Biochemist: The target is a putative acyl carrier protein from Maridesulfovibrio: MLNKIKKILSKITGCNADNISGDTLIKDIEGWDSLKHIKIILAIEETFDIVFKSSEIENFTDVNSIVFLLQDKS

The starting binder is a nanobody of 115 residues: QVQLVESGGGLVQAGGSLRLSCAASGFTFPINHMAWYRQAPGKEREWVAAIFVKDGTIKYADSVKGRFTISRDNAKNTVYLQMNSLKPEDTAVYYCYVNSGGAYWGQGTQVTVSA

The predicted pose of the binder on its target:
Amino acid sequence: MLNKIKKILSKITGCNADNISGDTLIKDIEGWDSLKHIKIILAIEETFDIVFKSSEIENFTDVNSIVFLLQDKS
Amino acid sequence: QVQLVESGGGLVQAGGSLRLSCAASGFTFPINHMAWYRQAPGKEREWVAAIFVKDGTIKYADSVKGRFTISRDNAKNTVYLQMNSLKPEDTAVYYCYVNSGGAYWGQGTQVTVSA
């Protein structure tokens, strides 16, 4: 799961996936901007076939927060 | 200035209980979530539990589900980890983590579970 998320982040921001870890702040990823943040959310929803609630989107802060939010979705 | 003060670690027999505390202060941004991580010797640091402050959402790693309970005292900005039914494989240094405009880590507290 974490490796899939790192690949999505890398593809959208242009940052090397090796420079992304679970505790990396998403806004600190090289190449990040607010439009890319939206693209990241949509790409994860598509990849994992889920829909995030608006309250859950507020919790996209570090890479592990994405993992936490996905853990109980089936 | 940001301060994370961890306590509650120690030595306990298998099947026993411990309660970890992390008092957080000095943050200028609202706290998004608080979490516990652990690192056993020779292993990578792993996530254990998280609590999201705004809506109270709680998440656990599968290895601790049903045994550990994360909680938070809103008045003190303190996060707790109640650890029940402890096993030798729970032996690790436990780290407090706070996400608040940035990532902040405690120094860690040792938990040792003897057979």

How does it sit on the target?

Structural biologist: The predictions give it no reliable position, so its contacts are unknown. All structures and outcomes here come from models, with no experimental test. Residues are numbered sequentially along each chain, without an antibody numbering scheme.

Biochemist: Is predicted binding diminished in the p.Phe52Gly/p.Gly101Met candidate?

Structural biologist: Yes, diminished. The binder's CDR2 loses an aromatic ring while CDR3 trades flexible glycine for a long hydrophobic chain. Neither design docks convincingly, and the two effects cannot be separated.

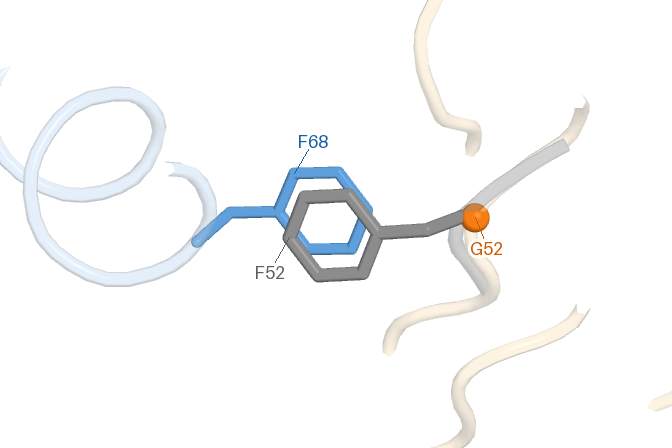
The p.Phe52Gly site near target Phe68, with the old binder laid onto the new pose, the old side chain gray, the new residue orange and target residues blue. These views use one predicted model apiece and draw its polar contacts as dashes; the discussion ignores those that don't recur across predictions.

Biochemist: Suppose p.Asn32Gln were present in CDR1. Would this be a poorer binder?

Structural biologist: No, it is predicted to be about as good as before. The amide survives on a slightly longer chain, and the pose remains unsettled. We keep the starting design.

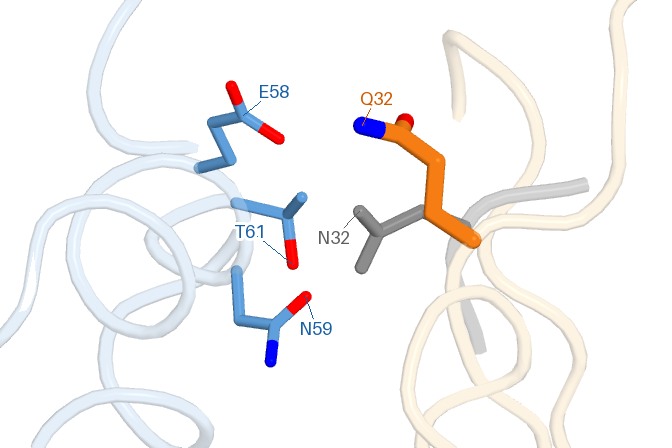
The p.Asn32Gln site with target Glu58, Asn59 and Thr61.

Biochemist: True or false: p.Ala50Asp, in CDR2, strengthens binding.

Structural biologist: False; predicted binding gets weaker. A charge replaces a small nonpolar group and could be costly to bury, though without a dependable pose that is conjecture.

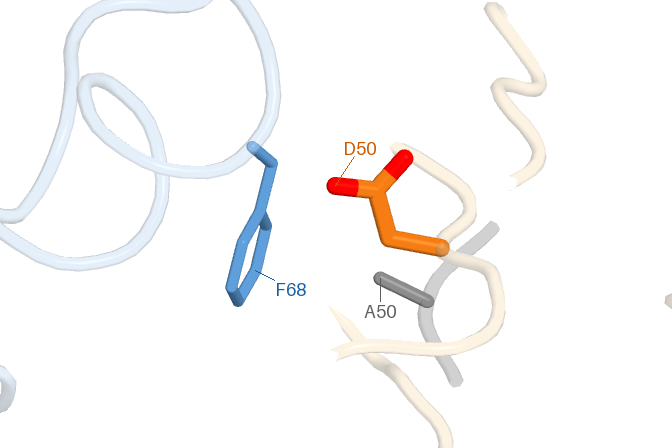
The p.Ala50Asp site with target Phe68.

Biochemist: Does p.Lys54Arg, also in CDR2, diminish binding?

Structural biologist: Yes, according to the model. The positive charge is retained on a broader, flatter group, but there are no trustworthy contacts to explain the loss.

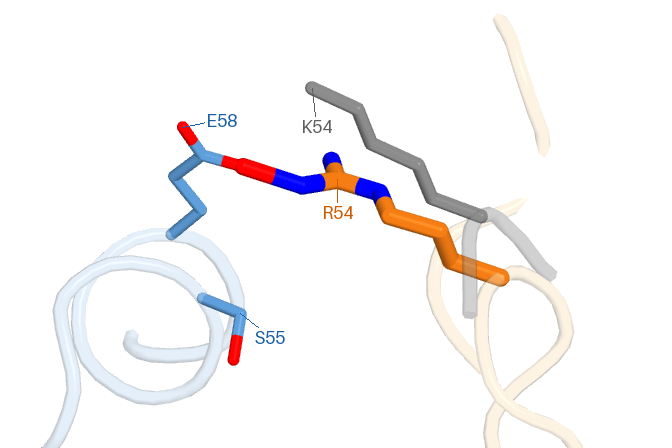
The p.Lys54Arg site with target Ser55 and Glu58.

Biochemist: Suppose CDR1 carried p.His33Phe. Would the binder be poorer?

Structural biologist: Yes, a poorer one is predicted. Phenylalanine keeps a ring but gives up histidine's ability to hydrogen-bond. That may matter, although the pose is still uncertain.

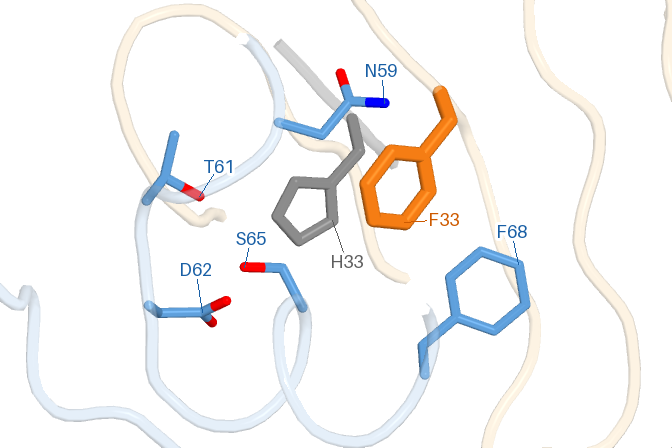
The p.His33Phe site with target Thr61, Asp62, Ser65 and Phe68.

Biochemist: True or false: p.Asn99His, in CDR3, strengthens binding.

Structural biologist: False; computed binding weakens. A compact amide becomes a bulkier ring, and with neither version firmly placed, the cause is unclear.

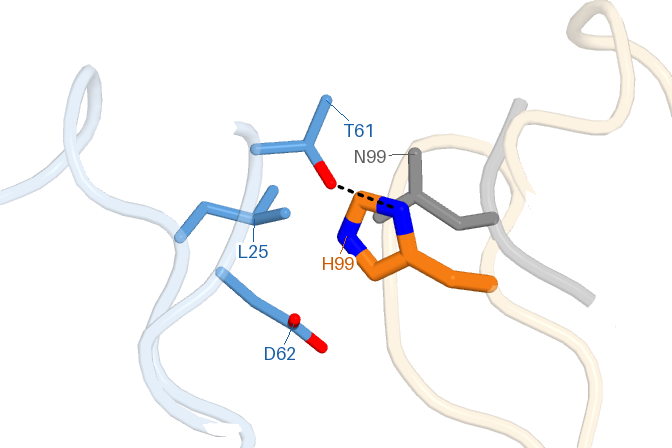
The p.Asn99His site with target Leu25, Thr61 and Asp62.

Biochemist: Is binding diminished with p.Phe52Glu/p.Ala103Phe?

Structural biologist: Yes, it is predicted to fall. CDR2 exchanges a ring for a negative charge, and CDR3 gains a ring. No credible pose emerges, and either mutation could be responsible.

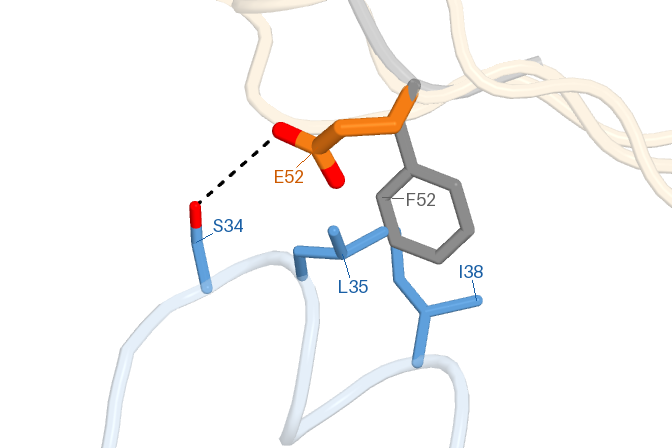
The p.Phe52Glu site with target Ser34, Leu35 and Ile38, the old binder laid onto the new pose.

Biochemist: Suppose we had p.Tyr97Phe in CDR3. A poorer binder?

Structural biologist: Yes, poorer in the prediction. Only a hydroxyl is removed, which suggests it is useful, though no partner can be assigned yet. The starting design remains the best design so far.

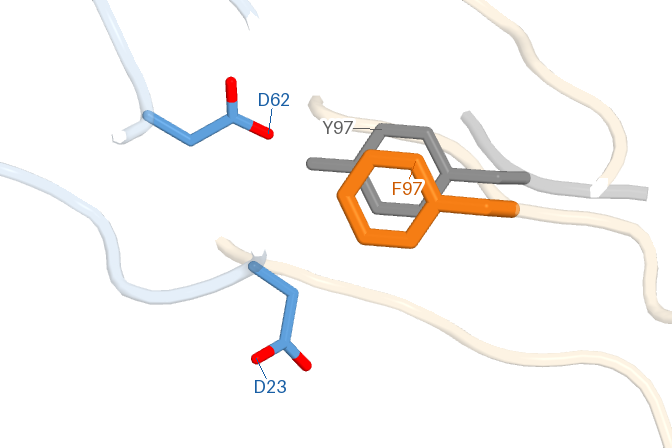
The p.Tyr97Phe site with target Asp23 and Asp62.

Biochemist: True or false: p.Phe29Ser/p.Gly101Ser strengthens binding.

Structural biologist: True, predicted binding improves, and a pose can now be discerned. The binder's Ser29, in CDR1, has no consistent contact with the target, and its Ser101, in CDR3, only grazes target Leu25. Such scant contact does not explain the gain. The loops may adopt more suitable shapes, but neither mutation can be credited alone. We carry both forward.

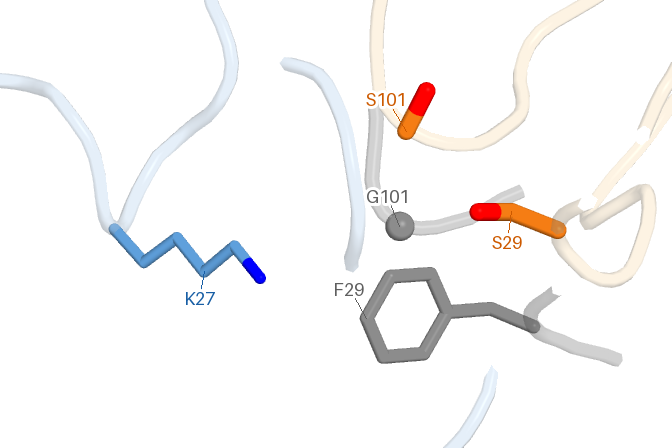
The p.Phe29Ser/p.Gly101Ser mutations with target Lys27.

Biochemist: On that background, does p.Asn99Tyr diminish binding?

Structural biologist: Yes, predicted binding drops. The binder's Asn99 hydrogen-bonds to Thr61 and Asp62 in a target loop, whereas with tyrosine the pose becomes unreliable. As with histidine, a rigid ring may fit this polar spot badly.

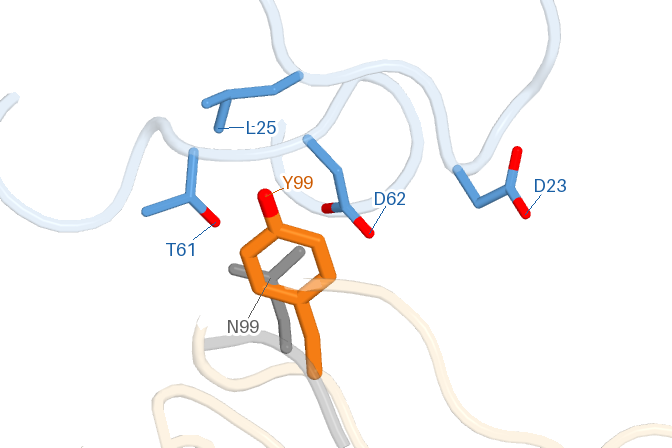
The p.Asn99Tyr site with target Asp23, Leu25, Thr61 and Asp62.

Biochemist: Suppose p.Asp55Gln/p.Ser101Glu were present. Would the binder be poorer?

Structural biologist: Yes, it is expected to be poorer. Beforehand, Asp55 in the binder's CDR2 hydrogen-bonds to target Asn59, and Ser101 brushes target Leu25. Afterwards there is no clear pose. Glutamine may disturb that bond, or glutamate may be unwelcome near an acidic surface; the pair cannot tell us which.

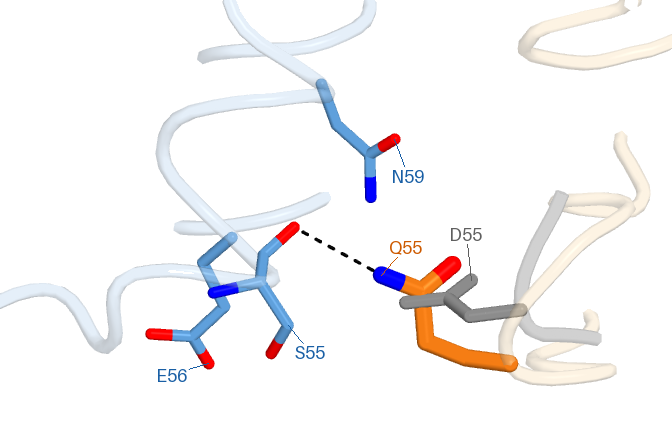
The p.Asp55Gln site with target Ser55, Glu56 and Asn59.

Biochemist: True or false: p.Asn99Arg strengthens binding.

Structural biologist: True, modelled binding improves. In place of asparagine's hydrogen bonds to target Thr61 and Asp62, arginine forms a salt bridge with Asp62, lies against that residue and Leu25, and hydrogen-bonds to the backbone of Asp23. Its long, flexible chain and positive tip seem well matched to these acidic loops.

Elsewhere, the binder's Asn32 gains a hydrogen bond to target Thr61, its Tyr97 gains one to target Asp23, and its Lys59 settles against target Gln71. This becomes the best design so far.

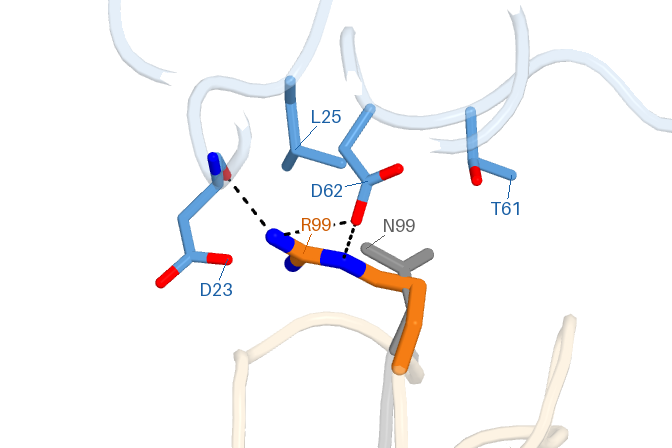
The p.Asn99Arg site with target Asp23, Leu25, Thr61 and Asp62.

Biochemist: Is binding diminished when p.His33Tyr is added?

Structural biologist: No; it is predicted to be enhanced. The binder's His33 rests against target Phe68. Tyrosine keeps that contact, extends it to target Ser65 and Asp62, and hydrogen-bonds to Asp62. The binder's Arg99 also comes to touch target Thr61, although hydrogen bonds from binder Asn32 to target Thr61 and from binder Tyr97 to target Asp62 disappear.

Since phenylalanine fared worse here, the hydroxyl probably matters, but that comparison involves a different background. We keep Tyr33.

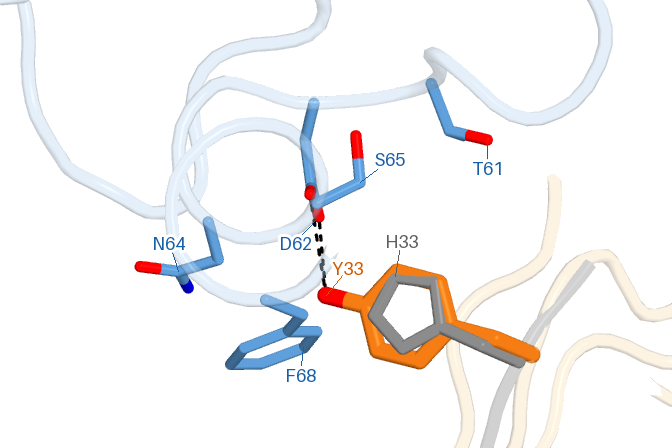
The p.His33Tyr site with target Asp62, Ser65 and Phe68.

Biochemist: Suppose p.Arg99Tyr were present. Would that make a poorer binder?

Structural biologist: Yes, a far poorer one by prediction, with no dependable pose. Tyrosine cannot reproduce arginine's salt bridge to target Asp62, and its ring presumably struggles to follow the same path past Leu25 to the backbone of Asp23.

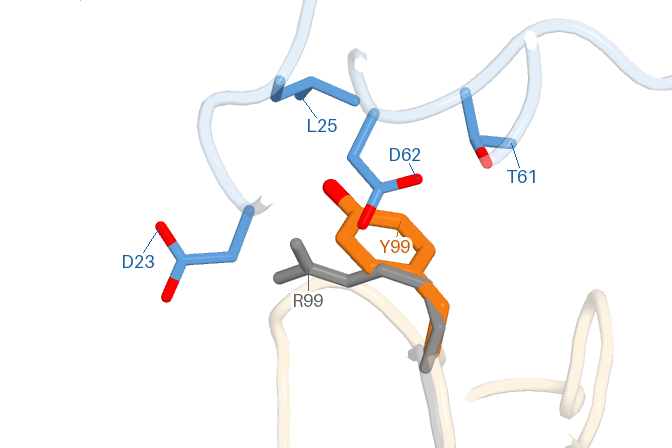
The p.Arg99Tyr site with target Asp23, Leu25, Thr61 and Asp62.

Biochemist: True or false: p.Arg99Asn strengthens binding.

Structural biologist: False; predicted binding gets much weaker. Asparagine restores its hydrogen bonds to target Thr61 and Asp62, but the salt bridge, the Leu25 contact and the bond to Asp23's backbone are gone. The binder's Tyr97 switches its hydrogen bond from target Asp23 to Asp62, its Ala103 meets target Asp23, and its Lys59 leaves target Gln71. A short, neutral amide apparently cannot replace arginine's reach and charge.

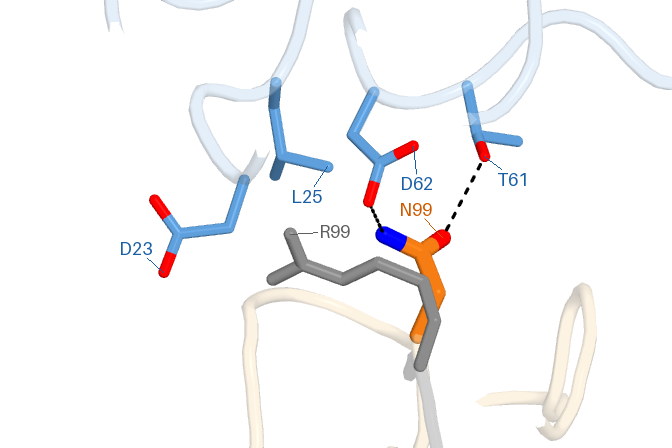
The p.Arg99Asn site with target Asp23, Leu25, Thr61 and Asp62.

Biochemist: Does p.Tyr33Asn diminish binding?

Structural biologist: Yes, sharply in the model, and the pose becomes uncertain. Asparagine can hydrogen-bond, but is probably too short to reach target Asp62 while covering Ser65 and Phe68 as tyrosine does. Taken with phenylalanine, this suggests that the position needs both a ring and a polar tip.

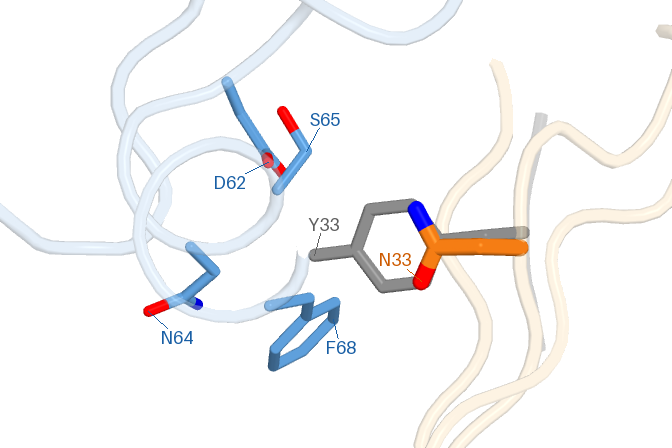
The p.Tyr33Asn site with target Asp62, Ser65 and Phe68.

Biochemist: Suppose p.Phe52Val/p.Asp55Ala were present. Would the binder be poorer?

Structural biologist: Yes, the prediction is far poorer, with no settled pose. The binder's Phe52 lies across target Asn59, Ser65, Phe68 and Leu69, while its Asp55 hydrogen-bonds to Asn59. Valine offers less surface, and alanine's side chain cannot make that bond. Both losses are plausible causes, but their shares are unknown.

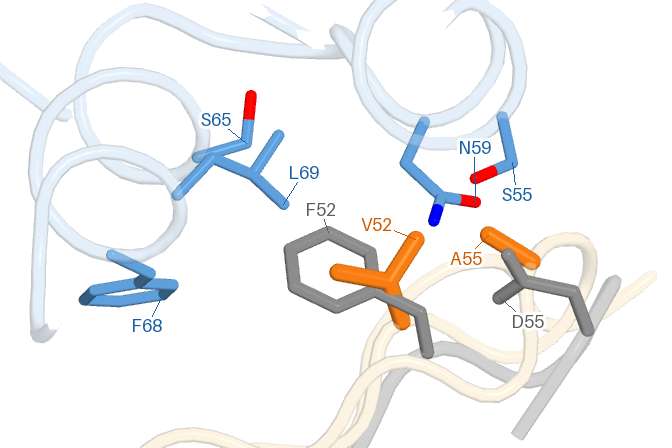
The p.Phe52Val/p.Asp55Ala mutations with target Asn59, Ser65, Phe68 and Leu69, the variant laid onto the earlier design's pose.

Biochemist: Which design is best overall?

Structural biologist: The one carrying p.Phe29Ser/p.His33Tyr/p.Asn99Arg/p.Gly101Ser. It is predicted to bind far better than the start, with moderate confidence in its interface. Its sequence is: QVQLVESGGGLVQAGGSLRLSCAASGFTSPINYMAWYRQAPGKEREWVAAIFVKDGTIKYADSVKGRFTISRDNAKNTVYLQMNSLKPEDTAVYYCYVRSSGAYWGQGTQVTVSA

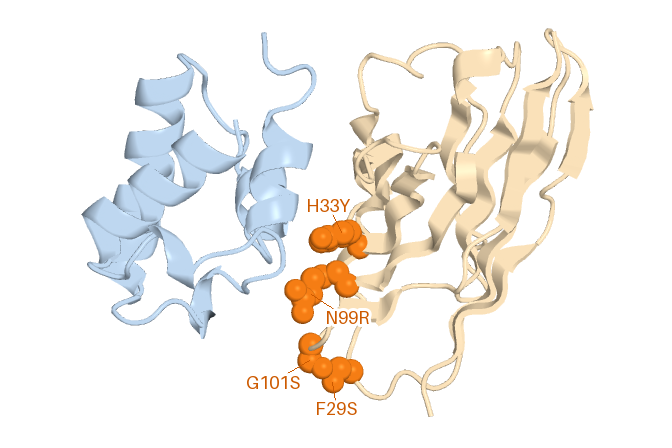
The whole final complex, with the target pale blue, the binder pale orange and the side chains that differ from the start as orange spheres.

Biochemist: So what does this target want from a binder?

Structural biologist: The predictions favor covering two neighboring patches. At the target's acidic loops around Asp23 and Asp62, they favor a long, positive arginine at binder position 99, with Tyr97 offering a hydroxyl to target Asp23. Tyrosine at binder position 33 links target Asp62 to the other patch, the helical surface around Phe68 and Leu69.

That surface appears to suit nonpolar groups. The binder's Phe52, Ala50 and framework Trp47 all meet target Phe68, as does the chain of its Lys59, which also hydrogen-bonds to the backbone of target Gln71. Around the edge, binder Asp55 hydrogen-bonds to target Asn59, while binder Lys54 and Lys65 form salt bridges with target Glu58 and Asp72, respectively. The binder's own Asp62 sits close to target Asp72, a possible repulsion that no candidate addresses.

The predictions argue against rings or a short amide at binder position 99, phenylalanine or asparagine at 33, removing the hydroxyl at 97, aspartate at 50 and arginine at 54, though several of these verdicts come from designs without a reliable pose. They also favor keeping Phe52, Asp55 and the serines at 29 and 101, with the caution that these positions only ever change as part of a double mutation.